# Reshaping a minibinder's interface with a DUF429 protein

The target is a DUF429 domain-containing protein from a Desulfurococcaceae archaeon: MVICGGLDLAARPYRPTGVAVVRATSDFKFEILYVDEVYSNEEIVSSLVKFSPVAVAIDSPLALPRRGGLREVDHALIRAGFRVLPPVWASMRELTLRAQKLMKVLENYGIEVIETHPRSSVKSSSCSSVQELLEVLGINVSRRLTRHEADSIVASLVCVYYKNSKALVFRASNGEIALLPQICQHSL

The starting design is a helical minibinder of 92 residues: DIRRAVRALRRFMRAMARNIRNAADADDPEDIREELSDEMEAFLDAIRRLDPEMRRRLAGLLIQFLGPGEDFDERYRRIRRQLRRLEREAGR

Predicted starting complex, target first:
Amino acid sequence: MVICGGLDLAARPYRPTGVAVVRATSDFKFEILYVDEVYSNEEIVSSLVKFSPVAVAIDSPLALPRRGGLREVDHALIRAGFRVLPPVWASMRELTLRAQKLMKVLENYGIEVIETHPRSSVKSSSCSSVQELLEVLGINVSRRLTRHEADSIVASLVCVYYKNSKALVFRASNGEIALLPQICQHSL
Amino acid sequence: DIRRAVRALRRFMRAMARNIRNAADADDPEDIREELSDEMEAFLDAIRRLDPEMRRRLAGLLIQFLGPGEDFDERYRRIRRQLRRLEREAGR
Repeated sequence: MVICGGLDLAARPYRPTGVAVVRATSDFKFEILYVDEVYSNEEIVSSLVKFSPVAVAIDSPLALPRRGGLREVDHALIRAGFRVLPPVWASMRELTLRAQKLMKVLENYGIEVIETHPRSSVKSSSCSSVQELLEVLGINVSRRLTRHEADSIVASLVCVYYKNSKALVFRASNGEIALLPQICQHSL
Repeated sequence: DIRRAVRALRRFMRAMARNIRNAADADDPEDIREELSDEMEAFLDAIRRLDPEMRRRLAGLLIQFLGPGEDFDERYRRIRRQLRRLEREAGR
């Protein structure tokens, strides 16, 4: 049994960040323990740490490019047909720096941090939507989710598959990005 | 087809140029980033069913456009020229 977190991180604390925590059995039965929108770094860390997750997946670059522009792992994503966050702006630098700060704090609690892209993960899963993804995985949500909350759940699912060595992983010299494996049977 | 993919990349490039020129007026960069990500995804969707060589060439243009180095206006003009050449090749 494993507990994983997921973040749909905003660059700035006045915008909502989606936070999710899921528990999974070894046969991939999922329970959502927590999902919300929060704002400050303190709120993010406290929301995650109280569940003692083994890892958290974040929808953000965890490193800046060495020469500006794109990282080598971003090239791999684009060539595979997946979007990347557009580089070269203060907001992208701000997002990455915020993610690095959060990563440092979470790692001090013994929590591993992983980069993912929730929207690209829905595509890599062959599911048509987050709703279909959750239905196929047997995940019941008792209320309507915001987009940020839905994306944070997807990030937490990537984390579970990653910790079970089942995620689709792109690796390069200066980065690693995990996406969902195929989950829905429809190729289209 | 190739024309739809070229139009999508041009749309993304124009959105980038608009947002760089208007950066001082931007109230909320998160909305701009979301728009640009959507336009990038639309382009990648448009090339998905193209033949592998053409898909590689067009993805390469996106990578070059987002790459480091020269001034943005120079990069913009260079990629625009390359798109025109690709359209002429496809129109034959």

The target site has a largely hydrophobic middle, including L70, I78, V84, L85, P86, W89 and M92, bordered by positively charged R15, R79, R83, R119 and K123. The binder lays helix 2 across this surface, while helix 1 reaches the target's W89 and helix 3 covers its I78. All structures and outcomes here come from computation, not from experiment.

## Step 1: Positions 29 and 63

When introduced together, P to Y at position 29 and I to Y at position 63 greatly impair predicted binding. Binder P29, opening helix 2, rests against target R12 and S91, and binder I63 against target H75, I78 and R79. The variant cannot be placed reliably. Either bulky ring may crowd the interface, and neither is kept.

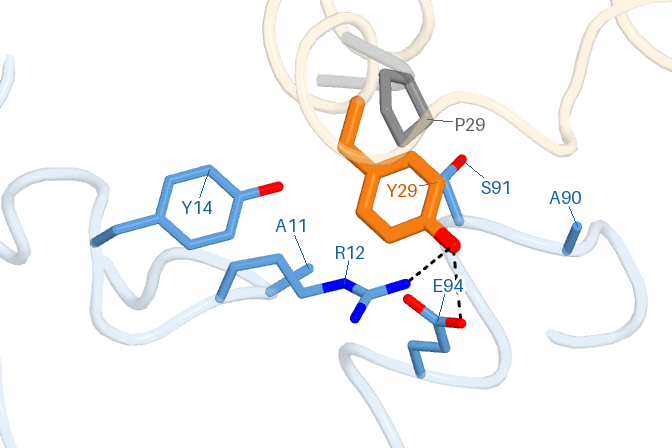
P to Y at position 29 near target R12 and S91, with the old side chain gray, the new one orange and target residues blue. Throughout, dashed lines are the polar contacts of just the one model drawn; only those that persist from model to model count as bonds in the text.

## Step 2: Position 41

Relative to the best design so far, E to Y at position 41 is predicted to strongly disfavor complex formation. Binder E41 lies against target R83 and forms a salt bridge with target K123. No dependable binding geometry emerges for tyrosine, perhaps because this basic patch needs a negative partner. Glutamate stays.

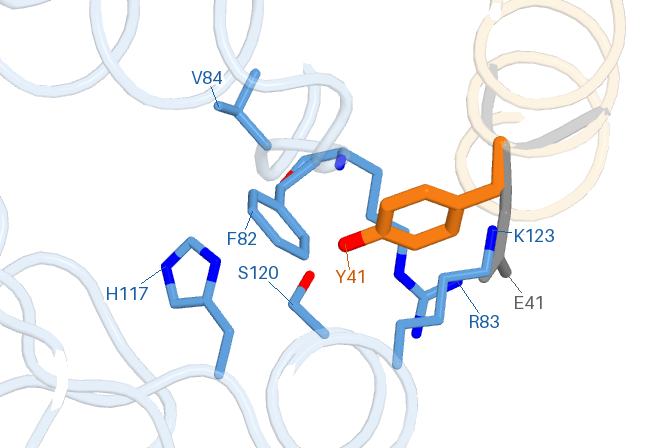
E to Y at position 41, overlaid on the earlier pose, near target R83 and K123.

## Step 3: Positions 28 and 36

With D to S at position 28 and L to Q at position 36, predicted affinity sinks below the best design so far. Serine gives up a loop salt bridge to target R15, while glutamine keeps contact with target W89 but loses P86. Either loss may outweigh a new bridge from binder E34 to target R119. Both substitutions are dropped.

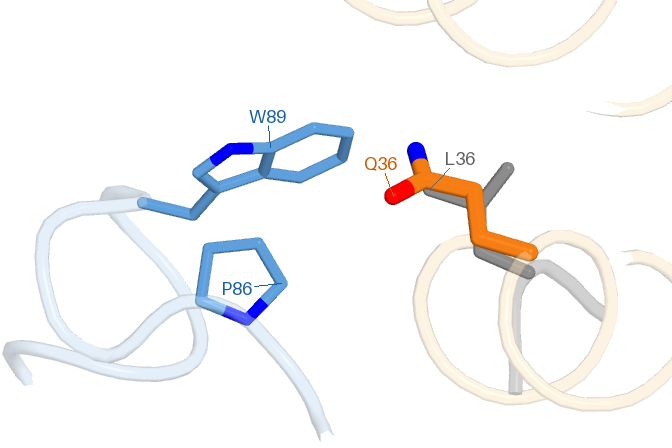
L to Q at position 36 beside target P86 and W89.

## Step 4: Position 63

The variant with I to L at position 63 is expected to bind worse. Leucine meets the same target residues, H75, I78 and R79, although binder M40 loses touch with target P86. These contacts do not clearly explain the decline; isoleucine's branching may simply fit better. It stays.

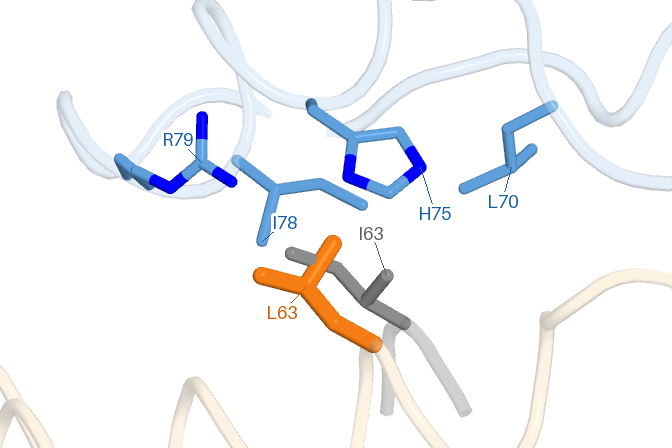
I to L at position 63 among target H75, I78 and R79.

## Step 5: Positions 37 and 40

With S to E at position 37 and M to Y at position 40, computed affinity is much lower. Both original residues touch target R83, and the methionine also reaches V84 and P86. The variant has no trustworthy placement. A rigid ring may fit poorly here, but the glutamate could also be responsible. Neither is kept.

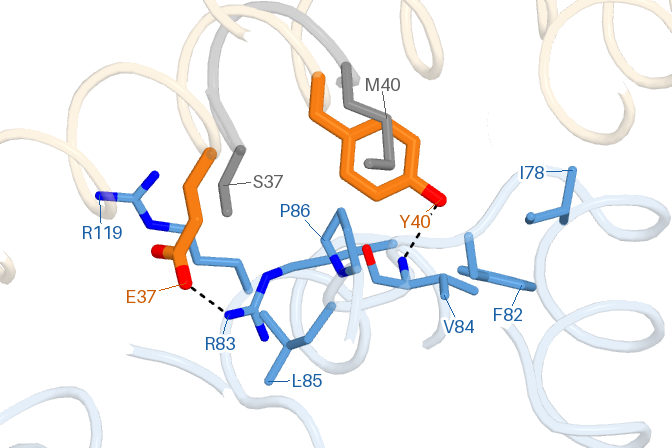
S to E at position 37 and M to Y at position 40 near target R83, V84 and P86.

## Step 6: Position 63

Following I to G at position 63, predicted affinity decreases sharply. Isoleucine sits against target H75, I78 and R79, whereas glycine only grazes target L70, H75 and I78. Removing the side chain probably sacrifices hydrophobic packing and may loosen helix 3, so isoleucine remains.

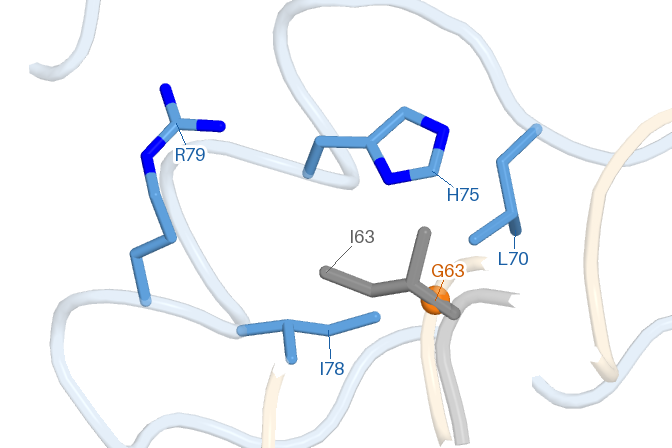
I to G at position 63 near target L70, H75 and I78.

## Step 7: Position 30

In this binder, E to K at position 30 severely impairs modelled binding. Binder E30 lies against target A10, A11 and R15 and hydrogen-bonds to the backbone of A11. The variant's position is uncertain, but lysine plausibly loses that bond and repels the arginine. It is discarded.

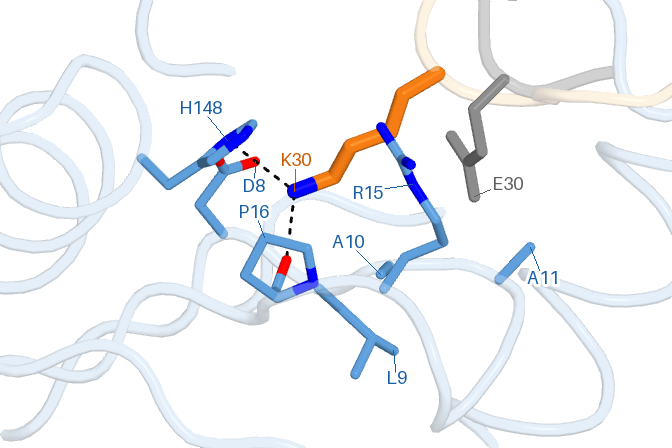
E to K at position 30 near target A10, A11 and R15.

## Step 8: Positions 38 and 45

Together, D to N at position 38 and D to E at position 45 seem to leave predicted complex formation about unaffected. Position 38, previously without a steady partner, hydrogen-bonds to target R119, which also gains a salt bridge from binder E34. Position 45 loses its bridge to target K123. These changes may cancel, and the starting design stands.

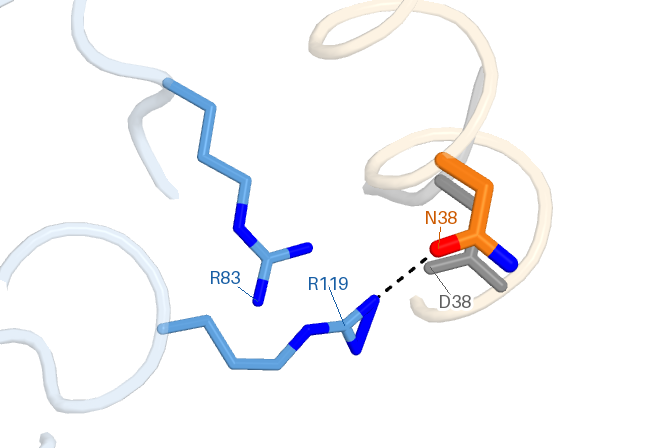
D to N at position 38 beside target R83 and R119.

## Step 9: Position 44

With L to R at position 44, expected affinity falls far below the best design so far. Binder L44 nestles against target G81, F82 and R83. The variant finds no convincing fit, possibly because arginine replaces a hydrophobic contact with positive charge beside an already basic surface. Leucine stays.

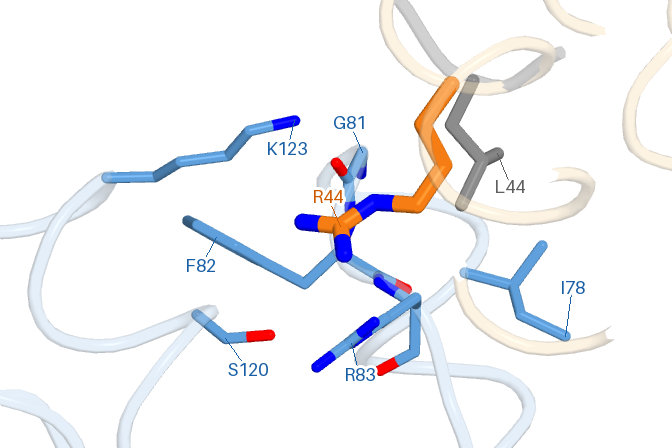
L to R at position 44, overlaid on the earlier pose, near target G81, F82 and R83.

## Step 10: Positions 37 and 68

The variant with S to L at position 37 and P to S at position 68 is predicted to bind better. Where binder S37 touches only target R83, leucine also reaches L85, W89 and M92, and binder M40 gains contact with target W89. Position 68 lets go of target G68, while binder G67 forms a backbone hydrogen bond with target G69.

The wider hydrophobic contact, the backbone pairing or both could account for the gain. Both substitutions are carried forward.

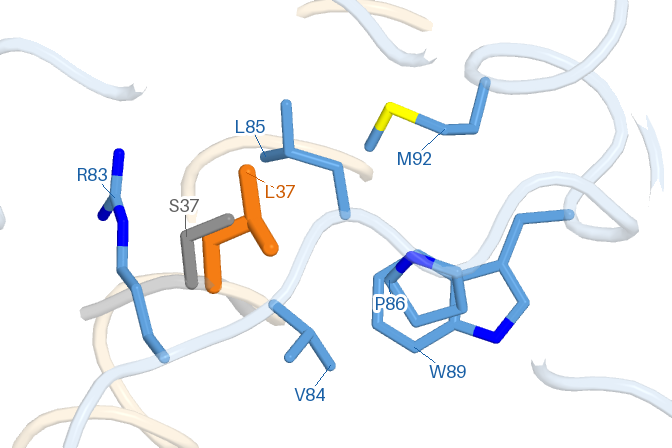
S to L at position 37 among target R83, L85, W89 and M92.

## Step 11: Position 66

With L to G at position 66, computed affinity is far lower than that of the new best design. Binder L66, late in helix 3, leans on target L70. The variant cannot be confidently positioned; glycine probably removes an anchor and weakens the helix end. It is dropped.

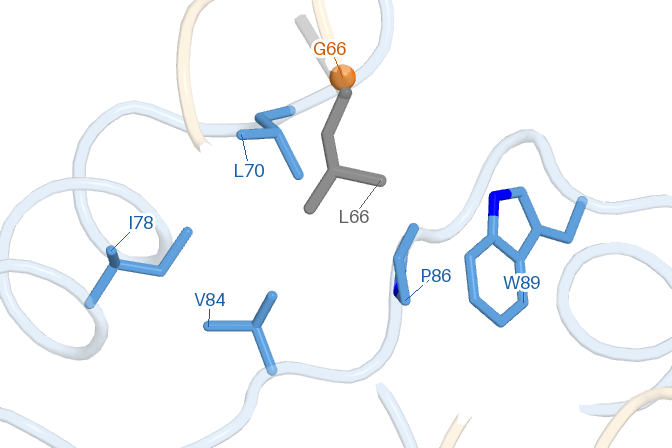
L to G at position 66, overlaid on the earlier pose, near target L70 and P86.

## Step 12: Position 40

Following M to Q at position 40, predicted affinity is roughly maintained. Glutamine keeps methionine's contacts with target R83 and V84 and loses those with P86 and W89. Its amide adds a hydrogen bond to the target's V84 backbone, which may compensate. With no clear gain, methionine stays.

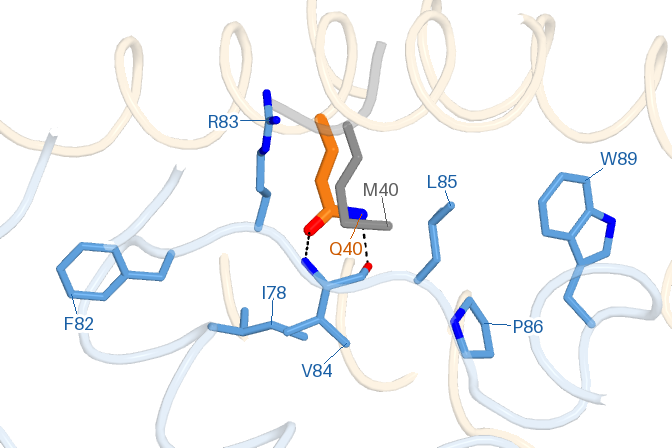
M to Q at position 40 near target R83, V84, P86 and W89.

## Step 13: Positions 37 and 62

Introduced together, L to I at position 37 and L to K at position 62 greatly impair expected binding, leaving no reliable arrangement. Binder L37 covers the patch around target L85 and W89, and binder L62 contacts target I78. Burying a lysine could be costly, as could altered branching at position 37. Both leucines remain.

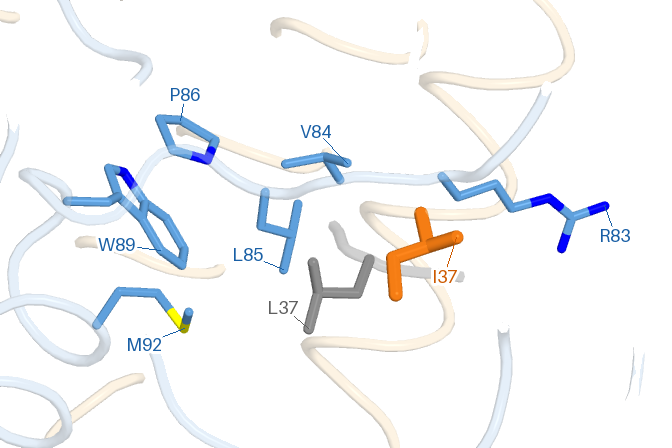
L to I at position 37 near target L85, W89 and M92.

## Step 14: Positions 23 and 38

Relative to the best design so far, A to I at position 23 and D to S at position 38 leave modelled complex formation little changed. Neither residue at position 23 steadily contacts the target. Serine only brushes target R83, and the bridges that binder D38 and E41 now make to target R119 disappear, suggesting that they are dispensable. Neither substitution is adopted.

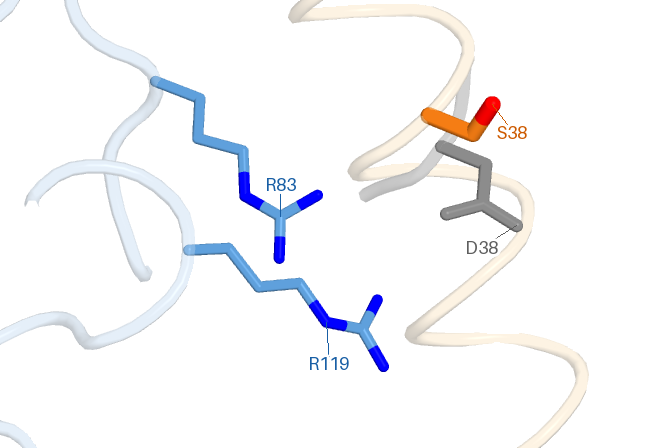
D to S at position 38 beside target R83 and R119.

## Step 15: Positions 40 and 45

With M to L at position 40 and D to N at position 45, predicted affinity sinks far below the best design so far. Leucine loses target P86 and W89 without the hydrogen bond glutamine offers. Asparagine gives up the salt bridge to target K123, and the bridges to target R119 also go. Together these losses may outweigh new packing around target L85. The pair is dropped.

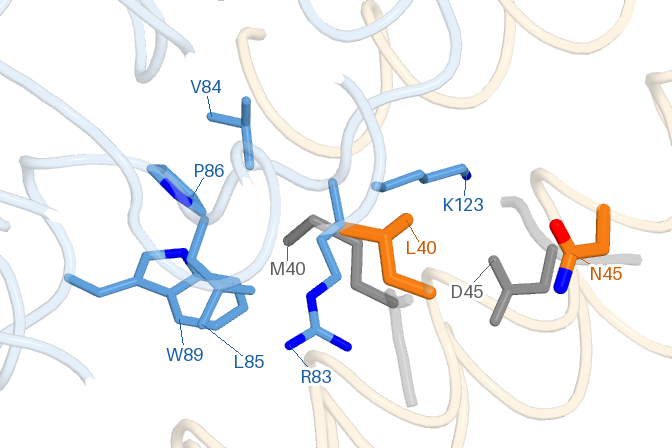
M to L at position 40 and D to N at position 45 near target V84, P86 and K123.

## Step 16: Positions 33 and 38

The variant with R to K at position 33 and D to E at position 38 is expected to bind about equally. Both charges are preserved, but position 33 leaves target M92 and merely skims S91, and the bridges to target R119 vanish again. These contacts appear to contribute little. The best design so far stands.

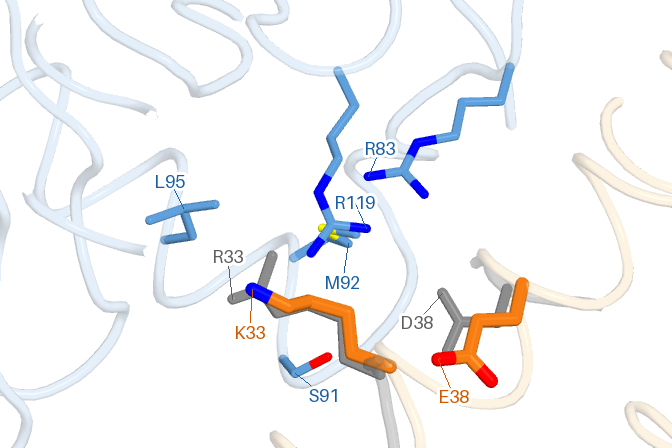
R to K at position 33 and D to E at position 38 near target S91, M92 and R119.

## Step 17: Position 60

With G to D at position 60, computed affinity is higher. Binder G60, in helix 3, has no lasting target contact, whereas aspartate forms a salt bridge with target R79. The gain probably comes from adding a charge pair beside existing packing, and replacing glycine may also steady the helix. This substitution is carried forward.

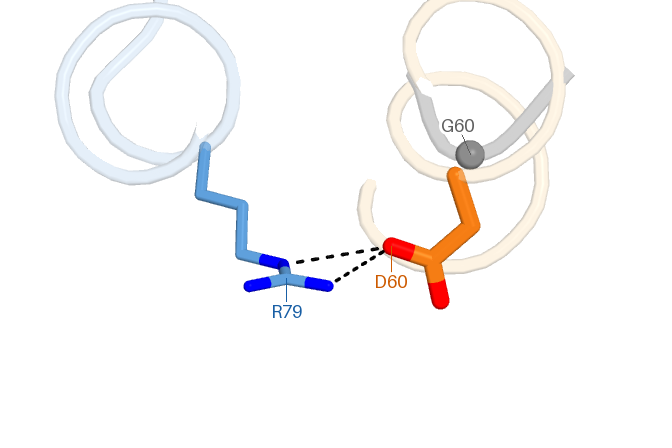
G to D at position 60 beside target R79.

## Step 18: Position 20

Following I to Q at position 20, predicted affinity is about maintained. Although binder I20 touches target W89 in the starting design, neither it nor glutamine holds a steady contact now, which may explain the tolerance. Isoleucine stays.

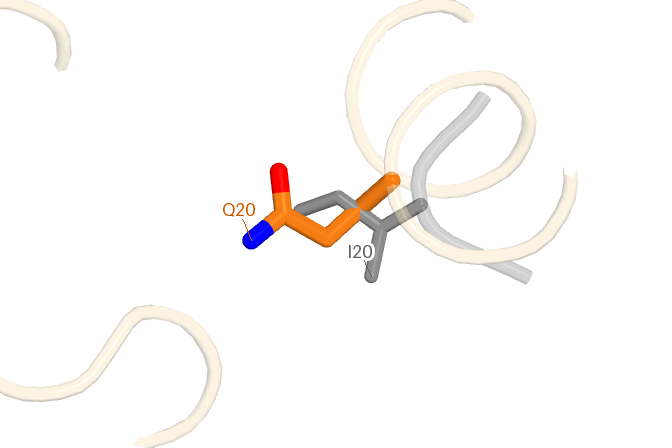
I to Q at position 20, with no target residue close enough to draw.

## What this target wants from a binder

The overall best design carries S to L at position 37, G to D at position 60 and P to S at position 68, and is predicted to bind far better than the start.

Its sequence is: DIRRAVRALRRFMRAMARNIRNAADADDPEDIREELLDEMEAFLDAIRRLDPEMRRRLADLLIQFLGSGEDFDERYRRIRRQLRRLEREAGR

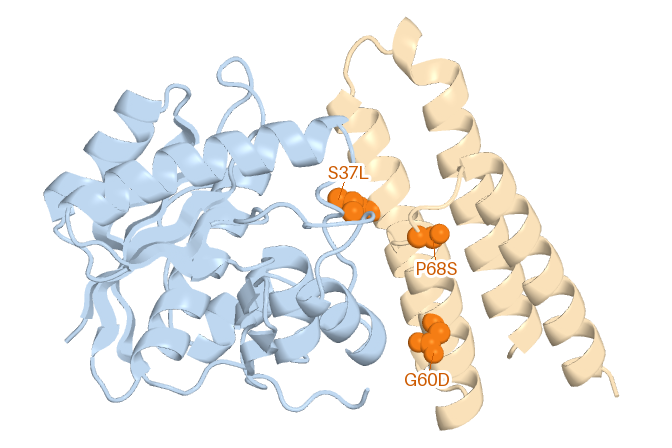
The final complex, with the target pale blue, the binder pale orange and side chains that differ from the start as orange spheres.

The predictions favor an aliphatic center: binder L36 and L37 against target W89, binder L44 against target F82, and binder L62, I63 and L66 over target I78 and L70. Shape appears to matter, since even leucine falls short at position 63. Position 40 accepts methionine or a hydrogen-bonding glutamine. Serine at position 68 accompanies a backbone pairing with target G69, though its effect is not separated from that of binder L37.

Around this center, the predictions favor acidic side chains: binder E30 by target R15, binder E41 by target R83 and K123, and binder D60 by target R79. Positions 20, 23, 33 and 38 appear more forgiving. The changes to avoid are positive charge at position 30 or 44, glycine at 63 or 66, and tyrosine at 41. Tyrosines at 29, 40 and 63 also fare poorly, though each is tried only alongside another substitution.